Biochemist: The target is an RNA polymerase sigma-70 region 4 domain-containing protein from Eubacteriales.

Target sequence: MKRDKLFIEAEKRLDRYREDLIIIDNLTILIQAKLDLYSTKGLPGEKAICYDAVKVSKTNACSPIEEWLLNNDKEYDVLITRKSKLVKEVNLMKNALKILNPKELKVIEGRYIDQMTWGEVSRYVKYSESHCKRLRNNAIDKIKKVI

Starting nanobody, numbered sequentially along the chain: EVQLVESGGGLVQAGDSLRLSCTASGRTFGIHAMAWFRQAPGKEREFVSVILRVSRRTDYADSVRGRFSISADSAKNTVYLQMNSLKPEDTAVYYCAVSTIDGILSLQDPSEYDHWGQGTQVTVSS

Backbone model:
Amino acid sequence: MKRDKLFIEAEKRLDRYREDLIIIDNLTILIQAKLDLYSTKGLPGEKAICYDAVKVSKTNACSPIEEWLLNNDKEYDVLITRKSKLVKEVNLMKNALKILNPKELKVIEGRYIDQMTWGEVSRYVKYSESHCKRLRNNAIDKIKKVI
Amino acid sequence: EVQLVESGGGLVQAGDSLRLSCTASGRTFGIHAMAWFRQAPGKEREFVSVILRVSRRTDYADSVRGRFSISADSAKNTVYLQMNSLKPEDTAVYYCAVSTIDGILSLQDPSEYDHWGQGTQVTVSS
């Protein structure tokens, strides 16, 4: 192995970014399950007025059910808080990736986020596998300097 | 900008199957949810199904659960909706949608999706 320490650290940060995206996905599904439960059964101690007062939720960026859950369901509050924190962290990496040209970005996305084989990456960006590996090296060299 | 093109719609009889596809092109980085919605004449657009790009986790509207199956091919930026056991109630224009919005709160809310296709008609006769 001939890669320097900054290169390896950048690869680990890309793996962490991918892991965070997966955790966000899982939290999103759990949040949706909470929303589905209360949309069919109605809110405890609430009349069905939330749908008639829709402007209150949209003005405040959430539905009446979401607003009620934030204030009355501790598990929902924890899920939203964890998700919000992770979203902020993944946005830092997304901003760093803006320094890449379009082909470099597709290689990084395919290889590290979608876990494509090099054959799949080659078809995705329409370059040879060896050229894709050079694009990967150039991309990692760029992002390691800013993360 | 992201562009979405749906295909695979048509006229079928009740009990038949159809497979819809939607291909994303343009600036597709950051797409993390790909979904199908549908709109029957005179009705509001309703959620059908979603797949999350990285985890591959899926969700379905209760009305289609068990009959419809969503899948994706990341290398082609394409999402598929396999629709089995079609009913006349499934008649609608089907729309592909993707989200690049960070922090989606509700997967079934159309406002969470920032790019939409033109739609493909599915008509199921009795």
């Amino acid at each position: 192995m001939k890669r320097d320490k900054l290169f390896i650290e950048a690869e680990k940060r890309l793996d962490r970014y991918r892991e965070d995206l997966i955790i966000i996905d899982n939290l999103t599904i759990l949040i949706q399950a909470k929303l589905d439960l209360y949309s069919t059964k109605g809110l405890p101690g609430e009349k069905a007025i939330c749908y008639d007062a829709v402007k209150v939720s949209k003005t405040n960026a959430c539905s009446p059910i979401e607003e009620w859950l934030l204030n009355n369901d501790k598990e929902y509050d924890v899920l939203i808080t964890r998700k919000s924190k992770l979203v902020k962290e993944v946005n830092l990496m997304k901003n760093a990736l803006k320094i890449l040209n379009p082909k470099e970005l597709k290689v990084i996305e395919g290889r590290y986020i979608d876990q494509m084989t090099w054959g799949e990456v080659s078809r995705y960006v329409k370059y040879s596998e060896s050229h894709c590996k050079r694009l990967r090296n150039n991309a990692i060299d760029k992002i390691k300097k800013v993360i | 900008e992201v562009q979405l093109v749906e295909s695979g719609g048509g006229l079928v009889q009740a009990g038949d199957s159809l497979r819809l596809s939607c291909t994303a092109s343009g600036r597709t980085f950051g797409i993390h949810a790909m979904a199908w919605f549908r709109q029957a004449p005179g009705k509001e657009r309703e959620f059908v199904s979603v797949i999350l790009r990285v985890s591959r986790r899926t969700d379905y509207a209760d009305s289609v659960r068990g009959r419809f199956s969503i899948s994706a091919d990341s290398a082609k930026n394409t999402v598929y909706l396999q629709m089995n056991s079609l009913k006349p109630e499934d008649t609608a224009v089907y729309y592909c949608a993707v989200s690049t919005i960070d922090g989606i709160l509700s997967l079934q809310d159309p406002s969470e999706y920032d790019h939409w296709g033109q739609g493909t008609q599915v008509t199921v006769s009795s």

Structural biologist: Every structure and effect on binding here is computed rather than measured.

Biochemist: What happens with S to R at position 55 and D to I at position 59, in the nanobody's CDR2?

Structural biologist: That variant ranks far lower than the start, which remains our baseline. S55 hydrogen-bonds to target D25 through both backbone and side chain, whereas arginine loses those bonds and rests against target I22. I59 removes a negative charge near target D36 and meets target I29. That looks helpful, so the lost serine is the likelier culprit.

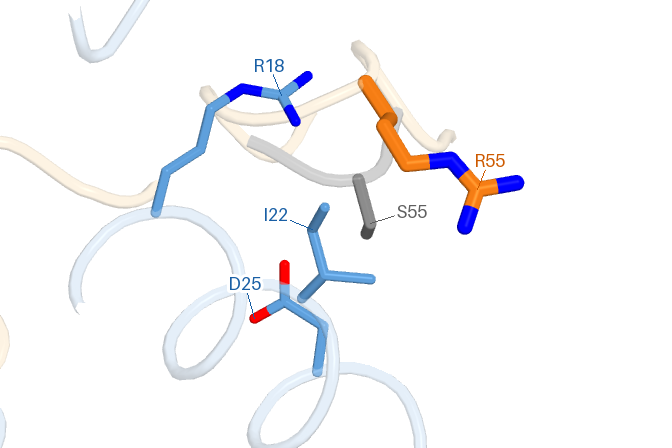
S to R at position 55 beside target R18, I22 and D25, with the old side chain gray, the new one orange and target residues blue. In every panel, a dashed line is a polar contact in that particular model; only those that persist from model to model count as bonds in the text.

Biochemist: And in CDR3, L to V at position 105 with L to I at position 107?

Structural biologist: This ranks higher and becomes the baseline. The binder's L105 only grazes the target, while the shorter valine settles against target E66 and I80. I107 keeps the leucine's contacts with target T28 and Q32, including a backbone hydrogen bond to the latter. Binder L52 also gains contact with target T28. Beta-branched side chains may fit these helices better, though neither mutation can be credited alone.

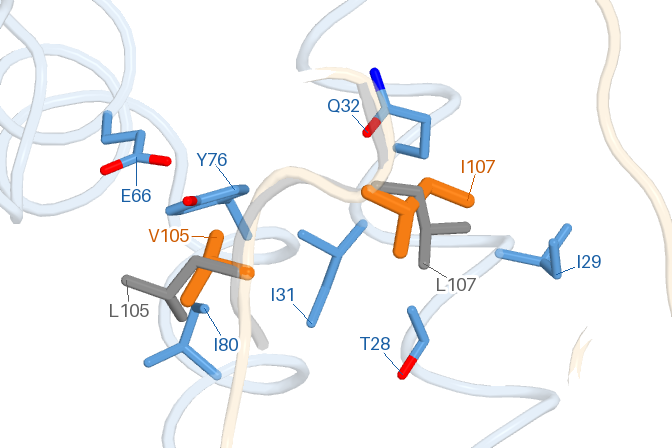
L to V at position 105 and L to I at position 107, with target T28, Q32, E66 and I80.

Biochemist: How about F to I at position 29 and D to Y at position 109?

Structural biologist: The pair ranks far lower. In CDR1, F29 lies against target L97 and L105; isoleucine keeps the latter and adds target E109, but no longer reaches L97. Y109 in CDR3 finds no lasting partner, and binder Q108 loses its hydrogen bond to target D36. The aromatic ring may be needed to span both leucines.

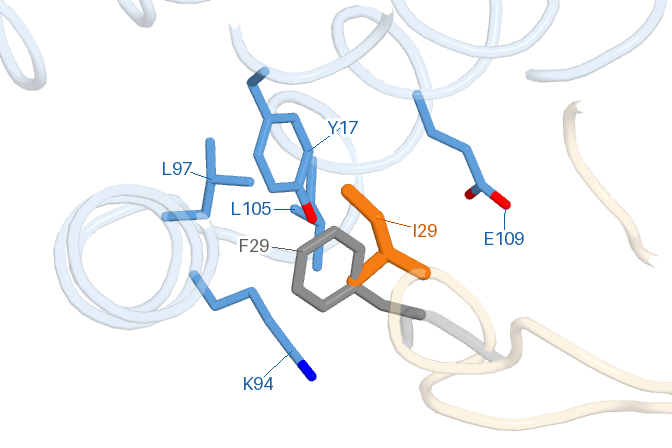
F to I at position 29, with target L97, L105 and E109.

Biochemist: Take R to H at position 53, Q to A at position 108 and D to E at position 109.

Structural biologist: Together they rank lower. R53 in CDR2 forms salt bridges with target E109 and D114, while the shorter, mostly neutral histidine manages only a hydrogen bond to D114. Alanine gives up the glutamine's bond to target D36 and most of its contact with target Q32. Binder position 109 stays peripheral, so the lost polar contacts are a plausible cause.

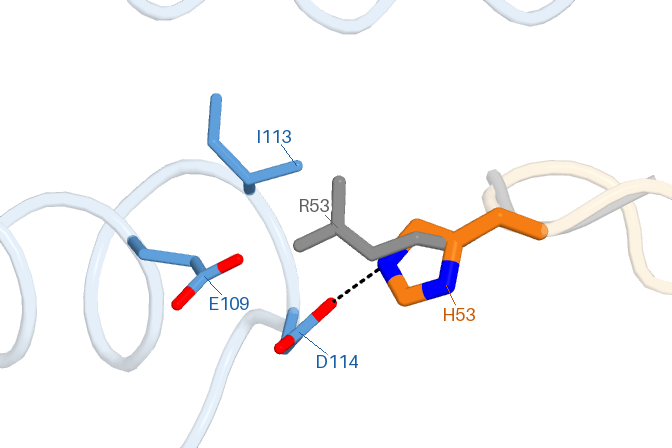
R to H at position 53, with target E109, I113 and D114.

Biochemist: What about R to Y at position 57, Q to L at position 108 and D to T at position 109?

Structural biologist: The ranking is about level, so the baseline stays. Y57 and L108 still touch target I29 and Q32, respectively, but the hydrogen bonds to target N26 and D36 disappear. T109 has no stable contact. The nanobody shifts, and its H32 gains a hydrogen bond to target D25, which may offset the losses.

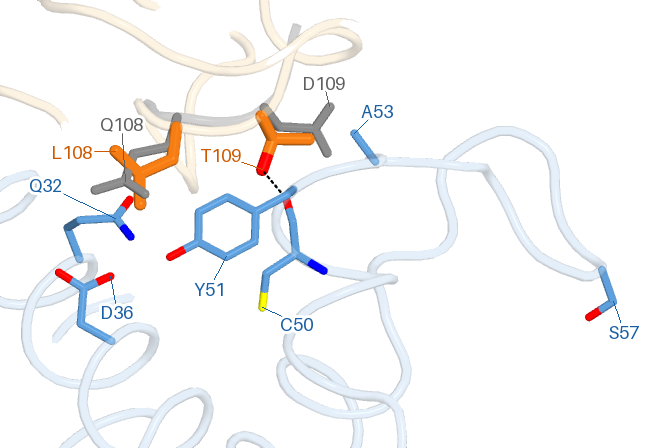
Q to L at position 108 and D to T at position 109, with target Q32, D36 and S57.

Biochemist: Suppose we have T to S at position 28, G to N at position 30 and R to N at position 57.

Structural biologist: That ranks lower, and the mutated residues' contacts don't explain why. N57 preserves the arginine's interactions with target N26 and I29, and the two CDR1 positions hardly engage the target. Binder F29 does lose target L97, so replacing the flexible glycine next door might disturb the loop.

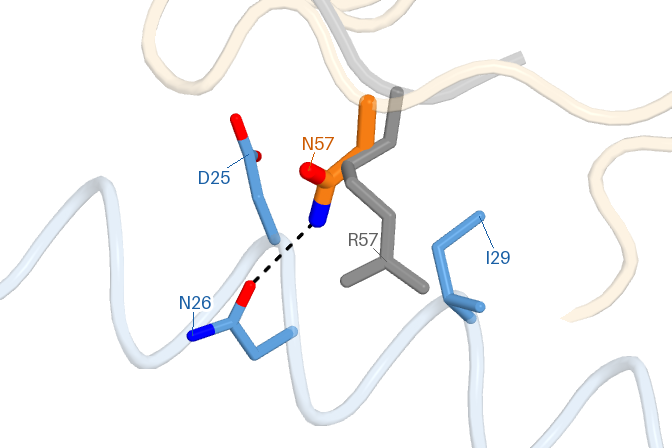
R to N at position 57, with target D25, N26 and I29.

Biochemist: How do R to Y at position 53, S to A at position 55 and T to S at position 58 fare?

Structural biologist: They rank far lower, and the nanobody cannot be placed reliably on the target. Tyrosine lacks the charge that pairs with target E109 and D114, and alanine lacks the hydroxyl that bonds to target D25. Those losses probably matter more than the change at T58, which only brushes target I29.

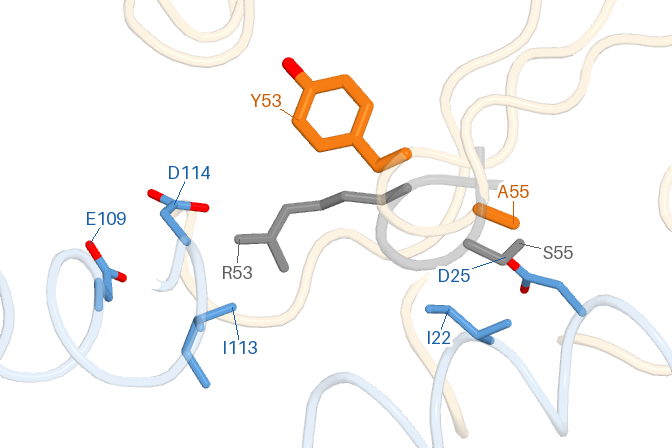
S to A at position 55 and R to Y at position 53, with target D25, E109 and D114.

Biochemist: And G to R at position 30, L to I at position 52 and D to E at position 102?

Structural biologist: This combination ranks lower. L52 touches target D25, T28 and I29, but isoleucine retains only D25. E102 keeps the salt bridge to target K94 and trades a hydrogen bond with target N91 for packing that includes target L21, V87 and V90. R30 stays marginal. The binder also shifts, losing hydrogen bonds from its S55 backbone and R57, so disruption of CDR2 may outweigh the added packing.

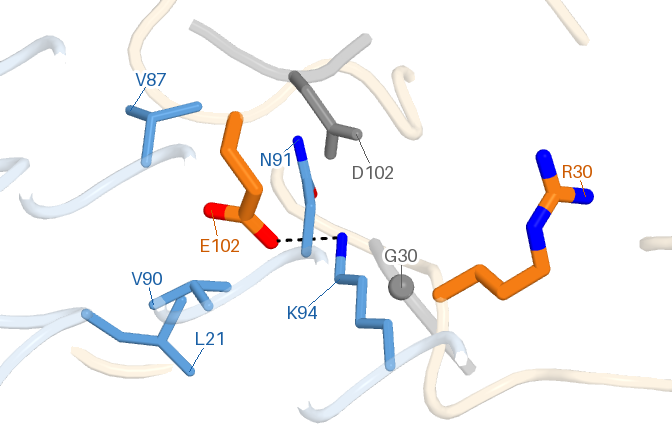
D to E at position 102 and G to R at position 30, with target L21, V90, N91 and K94.

Biochemist: What comes of T to S at position 28, R to M at position 57 and I to V at position 104?

Structural biologist: The variant ranks lower than the baseline. Methionine lies along target D25, N26 and I29 without the arginine's hydrogen bond to N26. V104 preserves the backbone bond to target K83, and S28 remains at the edge. The variant with Y57 loses the same N26 bond yet holds level, so the cause is unclear.

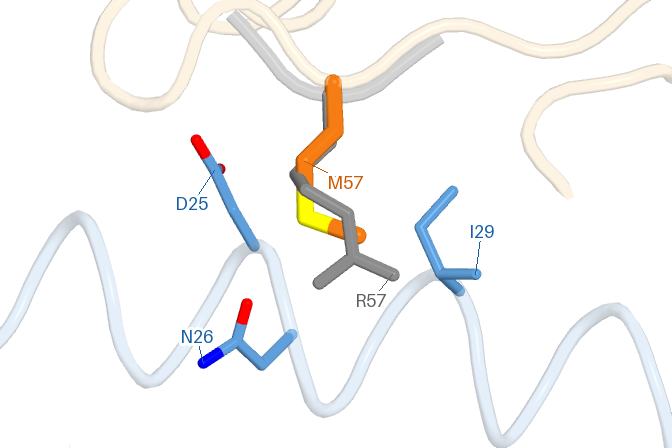
R to M at position 57, with target D25, N26 and I29.

Biochemist: Consider R to S at position 53, S to A at position 55 and G to S at position 103.

Structural biologist: It ranks far lower, with no trustworthy model of the complex. Again the charge facing target E109 and D114 goes together with the hydroxyl facing target D25, which suggests CDR2 anchors the interface. G103 makes little contact, though replacing it could also restrict CDR3.

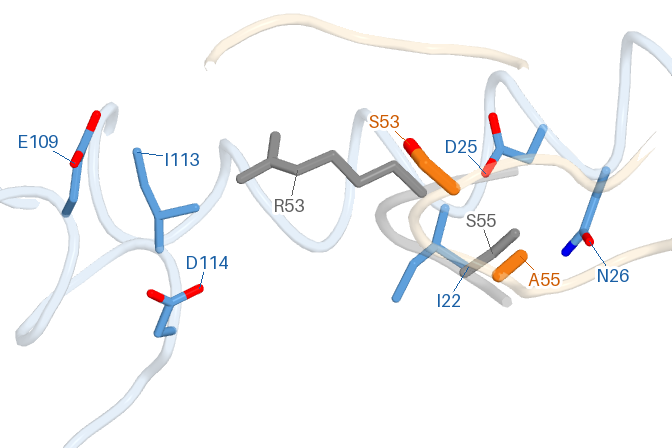
S to A at position 55 and R to S at position 53, with target D25, E109 and D114.

Biochemist: Where do L to P at position 52, S to T at position 55 and D to K at position 59 rank?

Structural biologist: Far lower. Proline loses the leucine's contacts with target T28 and I29. Threonine still hydrogen-bonds to target D25, but the backbone bond is gone. K59 removes the like-charge pairing with target D36 and touches target I29. Proline's constrained backbone may distort CDR2, although its effect isn't isolated.

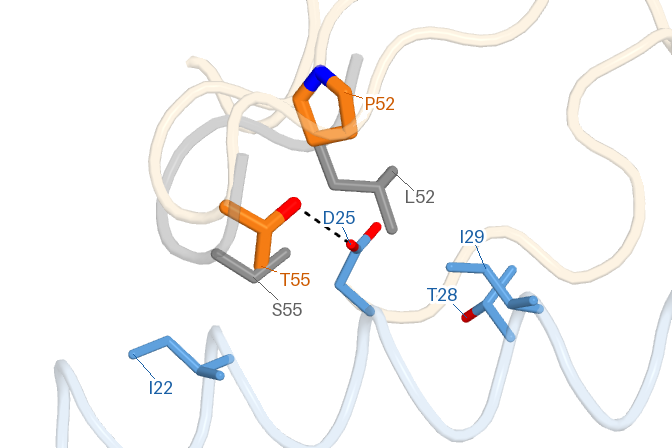
S to T at position 55 and L to P at position 52, with target I22, D25, T28 and I29.

Biochemist: What about H to W at position 32, V to T at position 54 and D to V at position 102?

Structural biologist: The variant ranks higher, and all three mutations enter the baseline. H32 has no persistent contact, whereas tryptophan lies against target I24 and T28 and hydrogen-bonds to target D25. T54 keeps the valine's contacts with target L21 and I22. V102 exchanges polar bonds to target N91 and K94 for nonpolar contact with target L21, I24 and V90, while binder T100 picks up a backbone bond to that lysine. Burying more hydrophobic surface plausibly explains the gain, but the credit belongs to the set.

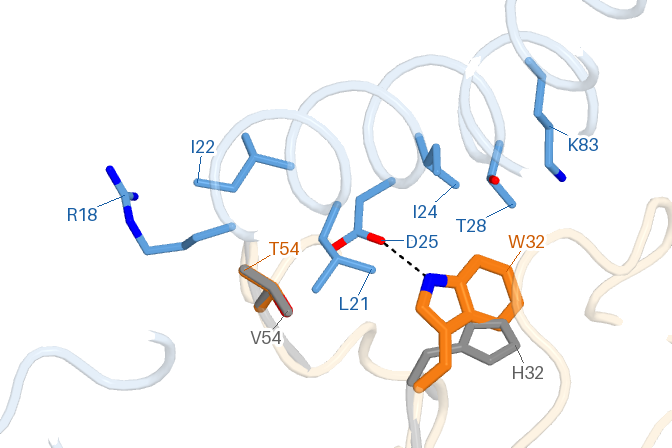
V to T at position 54 and H to W at position 32, with target L21, I22, I24, D25 and T28.

Biochemist: And L to Y at position 52, G to R at position 103 and S to E at position 111?

Structural biologist: These rank far lower and yield no dependable binding geometry. In the baseline, L52 sits against target D25, T28 and I29, G103 skims target K83 and V87, and S111 has no regular partner. Tyrosine might crowd its site, or arginine might bring unwelcome bulk and positive charge near that lysine.

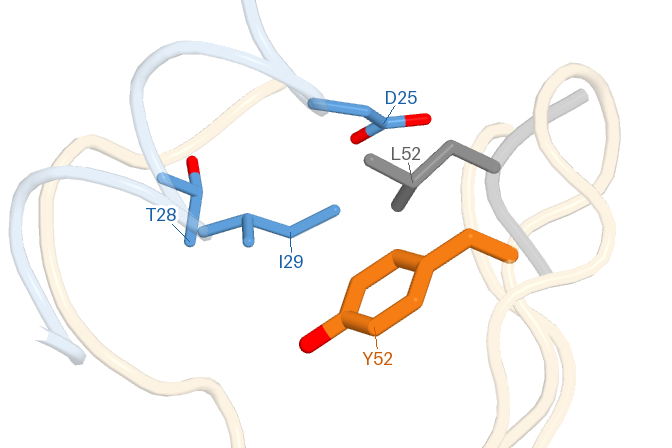
L to Y at position 52, with target D25, T28 and I29.

Biochemist: How does R to K at position 57 with Q to R at position 108 compare?

Structural biologist: It ranks about the same and isn't carried forward. Lysine touches target N26 and I29 but drops the hydrogen bond to N26. R108 stays against target Q32 and replaces a hydrogen bond to target D36 with a salt bridge. The effects may cancel, or both may be small.

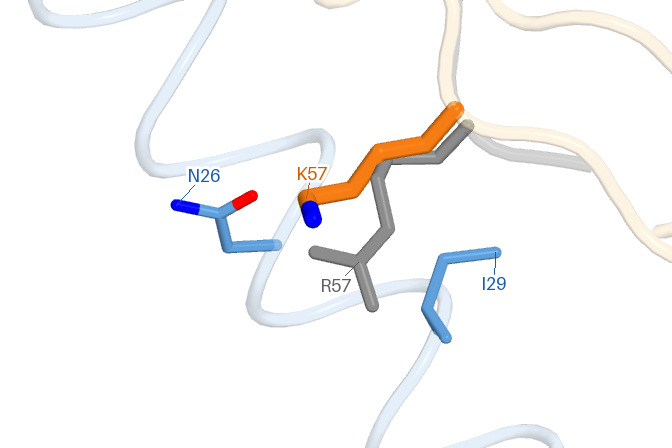
R to K at position 57, with target N26 and I29.

Biochemist: What of F to K at position 29 and R to F at position 57?

Structural biologist: That pair ranks far lower. K29 leaves target L97 and L105 and forms a salt bridge with target D114. The nanobody moves, and its R53 loses both salt bridges, perhaps because lysine competes for the same acidic patch. F57 keeps contact with target I29 but loses the bond to target N26.

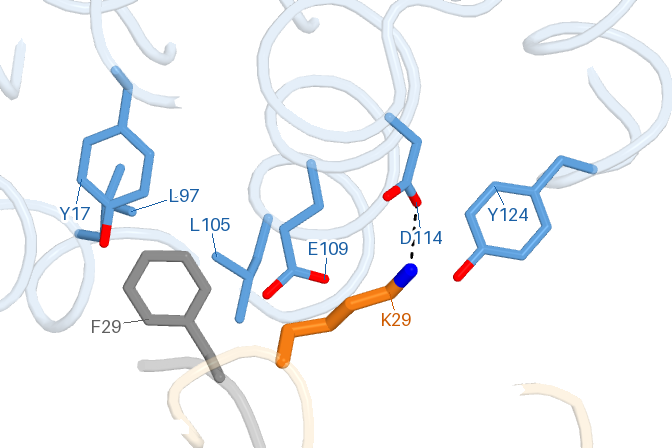
F to K at position 29, with target L97, L105, E109 and D114.

Biochemist: Take F to L at position 29, L to Y at position 52 and I to N at position 101.

Structural biologist: The result ranks lower. Like isoleucine, L29 falls short of target L97. Y52 retains all three of the leucine's partners, so tyrosine can be accommodated there. Position 101 has no sustained contact either way, but neighboring V102 slips from target L21 and V90 to V87. Poorer packing at either hydrophobic patch could be responsible.

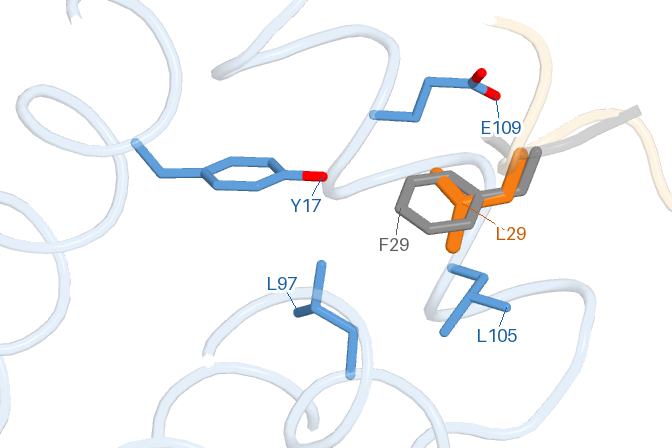
F to L at position 29, with target L97, L105 and E109.

Biochemist: How about F to D at position 29, L to M at position 52 and V to T at position 105?

Structural biologist: They rank far lower, and the placement is too uncertain to read new contacts. Aspartate would put a negative charge beside the target's two leucines and E109. Threonine would add a hydroxyl where valine meets target E66 and I80, while M52 stays nonpolar. The aspartate seems the worst match, though that is an inference.

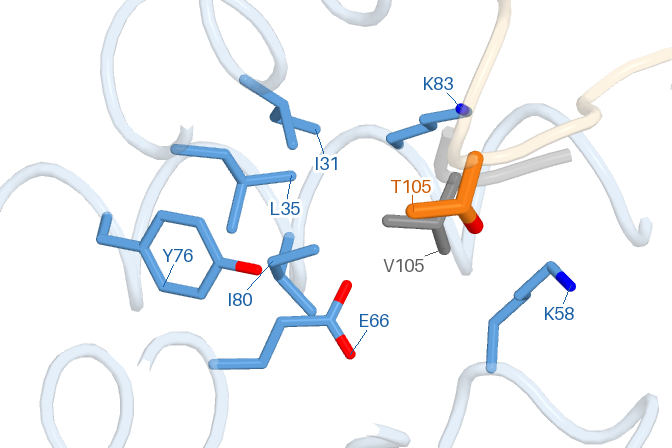
V to T at position 105, with target E66, I80 and K83.

Biochemist: And F to N at position 29, V to R at position 102 and Q to N at position 108?

Structural biologist: This variant ranks far lower, without a credible docked arrangement. Polar N29 replaces the ring on the target's leucines, and bulky, charged R102 replaces the valine on target L21, I24 and V90. Both hydrophobic patches probably suffer, and the shorter N108 may not reach target D36.

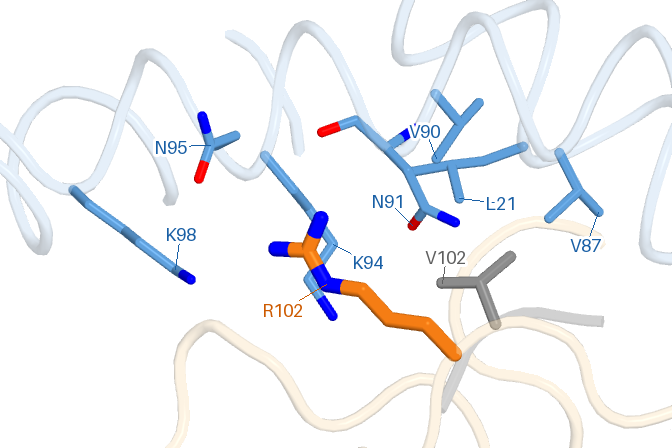
V to R at position 102, overlaid on the baseline's pose, with target L21, V90, N91 and K94.

Biochemist: Which design is best overall?

Structural biologist: The one with W32, T54, V102, V105 and I107. It ranks higher than the start, and its interface is predicted with confidence.

Its sequence is: EVQLVESGGGLVQAGDSLRLSCTASGRTFGIWAMAWFRQAPGKEREFVSVILRTSRRTDYADSVRGRFSISADSAKNTVYLQMNSLKPEDTAVYYCAVSTIVGIVSIQDPSEYDHWGQGTQVTVSS

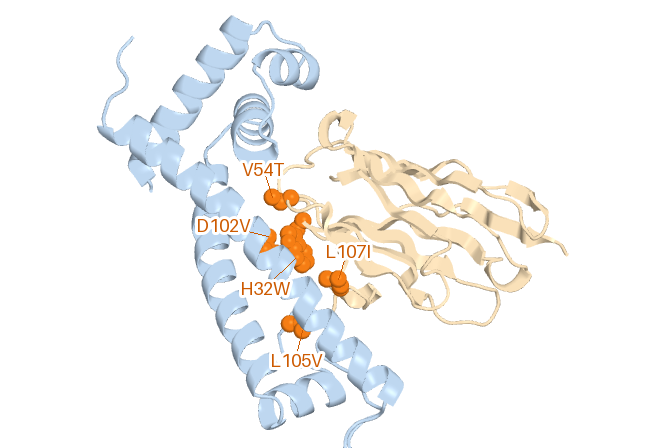
The whole final complex, with the target pale blue, the binder pale orange and side chains that differ from the start as orange spheres.

Biochemist: So what does this target want from a binder?

Structural biologist: The predictions favor a polar CDR2 anchor flanked by close hydrophobic packing, though mutations come in groups, so individual roles are inferred. In CDR2, that means positively charged R53 for target E109 and D114, small S55 hydrogen-bonding to target D25, and nonpolar L52 alongside it. In CDR1, they favor aromatics: F29 across target L97 and L105, and W32 against target I24, D25 and T28. In CDR3, they favor branched nonpolar residues: V102 on target L21, I24 and V90, V105 by target I80, and I107 on target T28 and Q32.

Binder positions 57 and 108 appear more tolerant, although no variant changing them ranks higher. Every variant that replaces F29, L52, R53 or S55 ranks lower. The predictions argue most strongly against polar or charged residues at position 29 and against losing R53 and S55 together, and they suggest caution with proline at 52, arginine at 102 or anything larger than glycine at 103.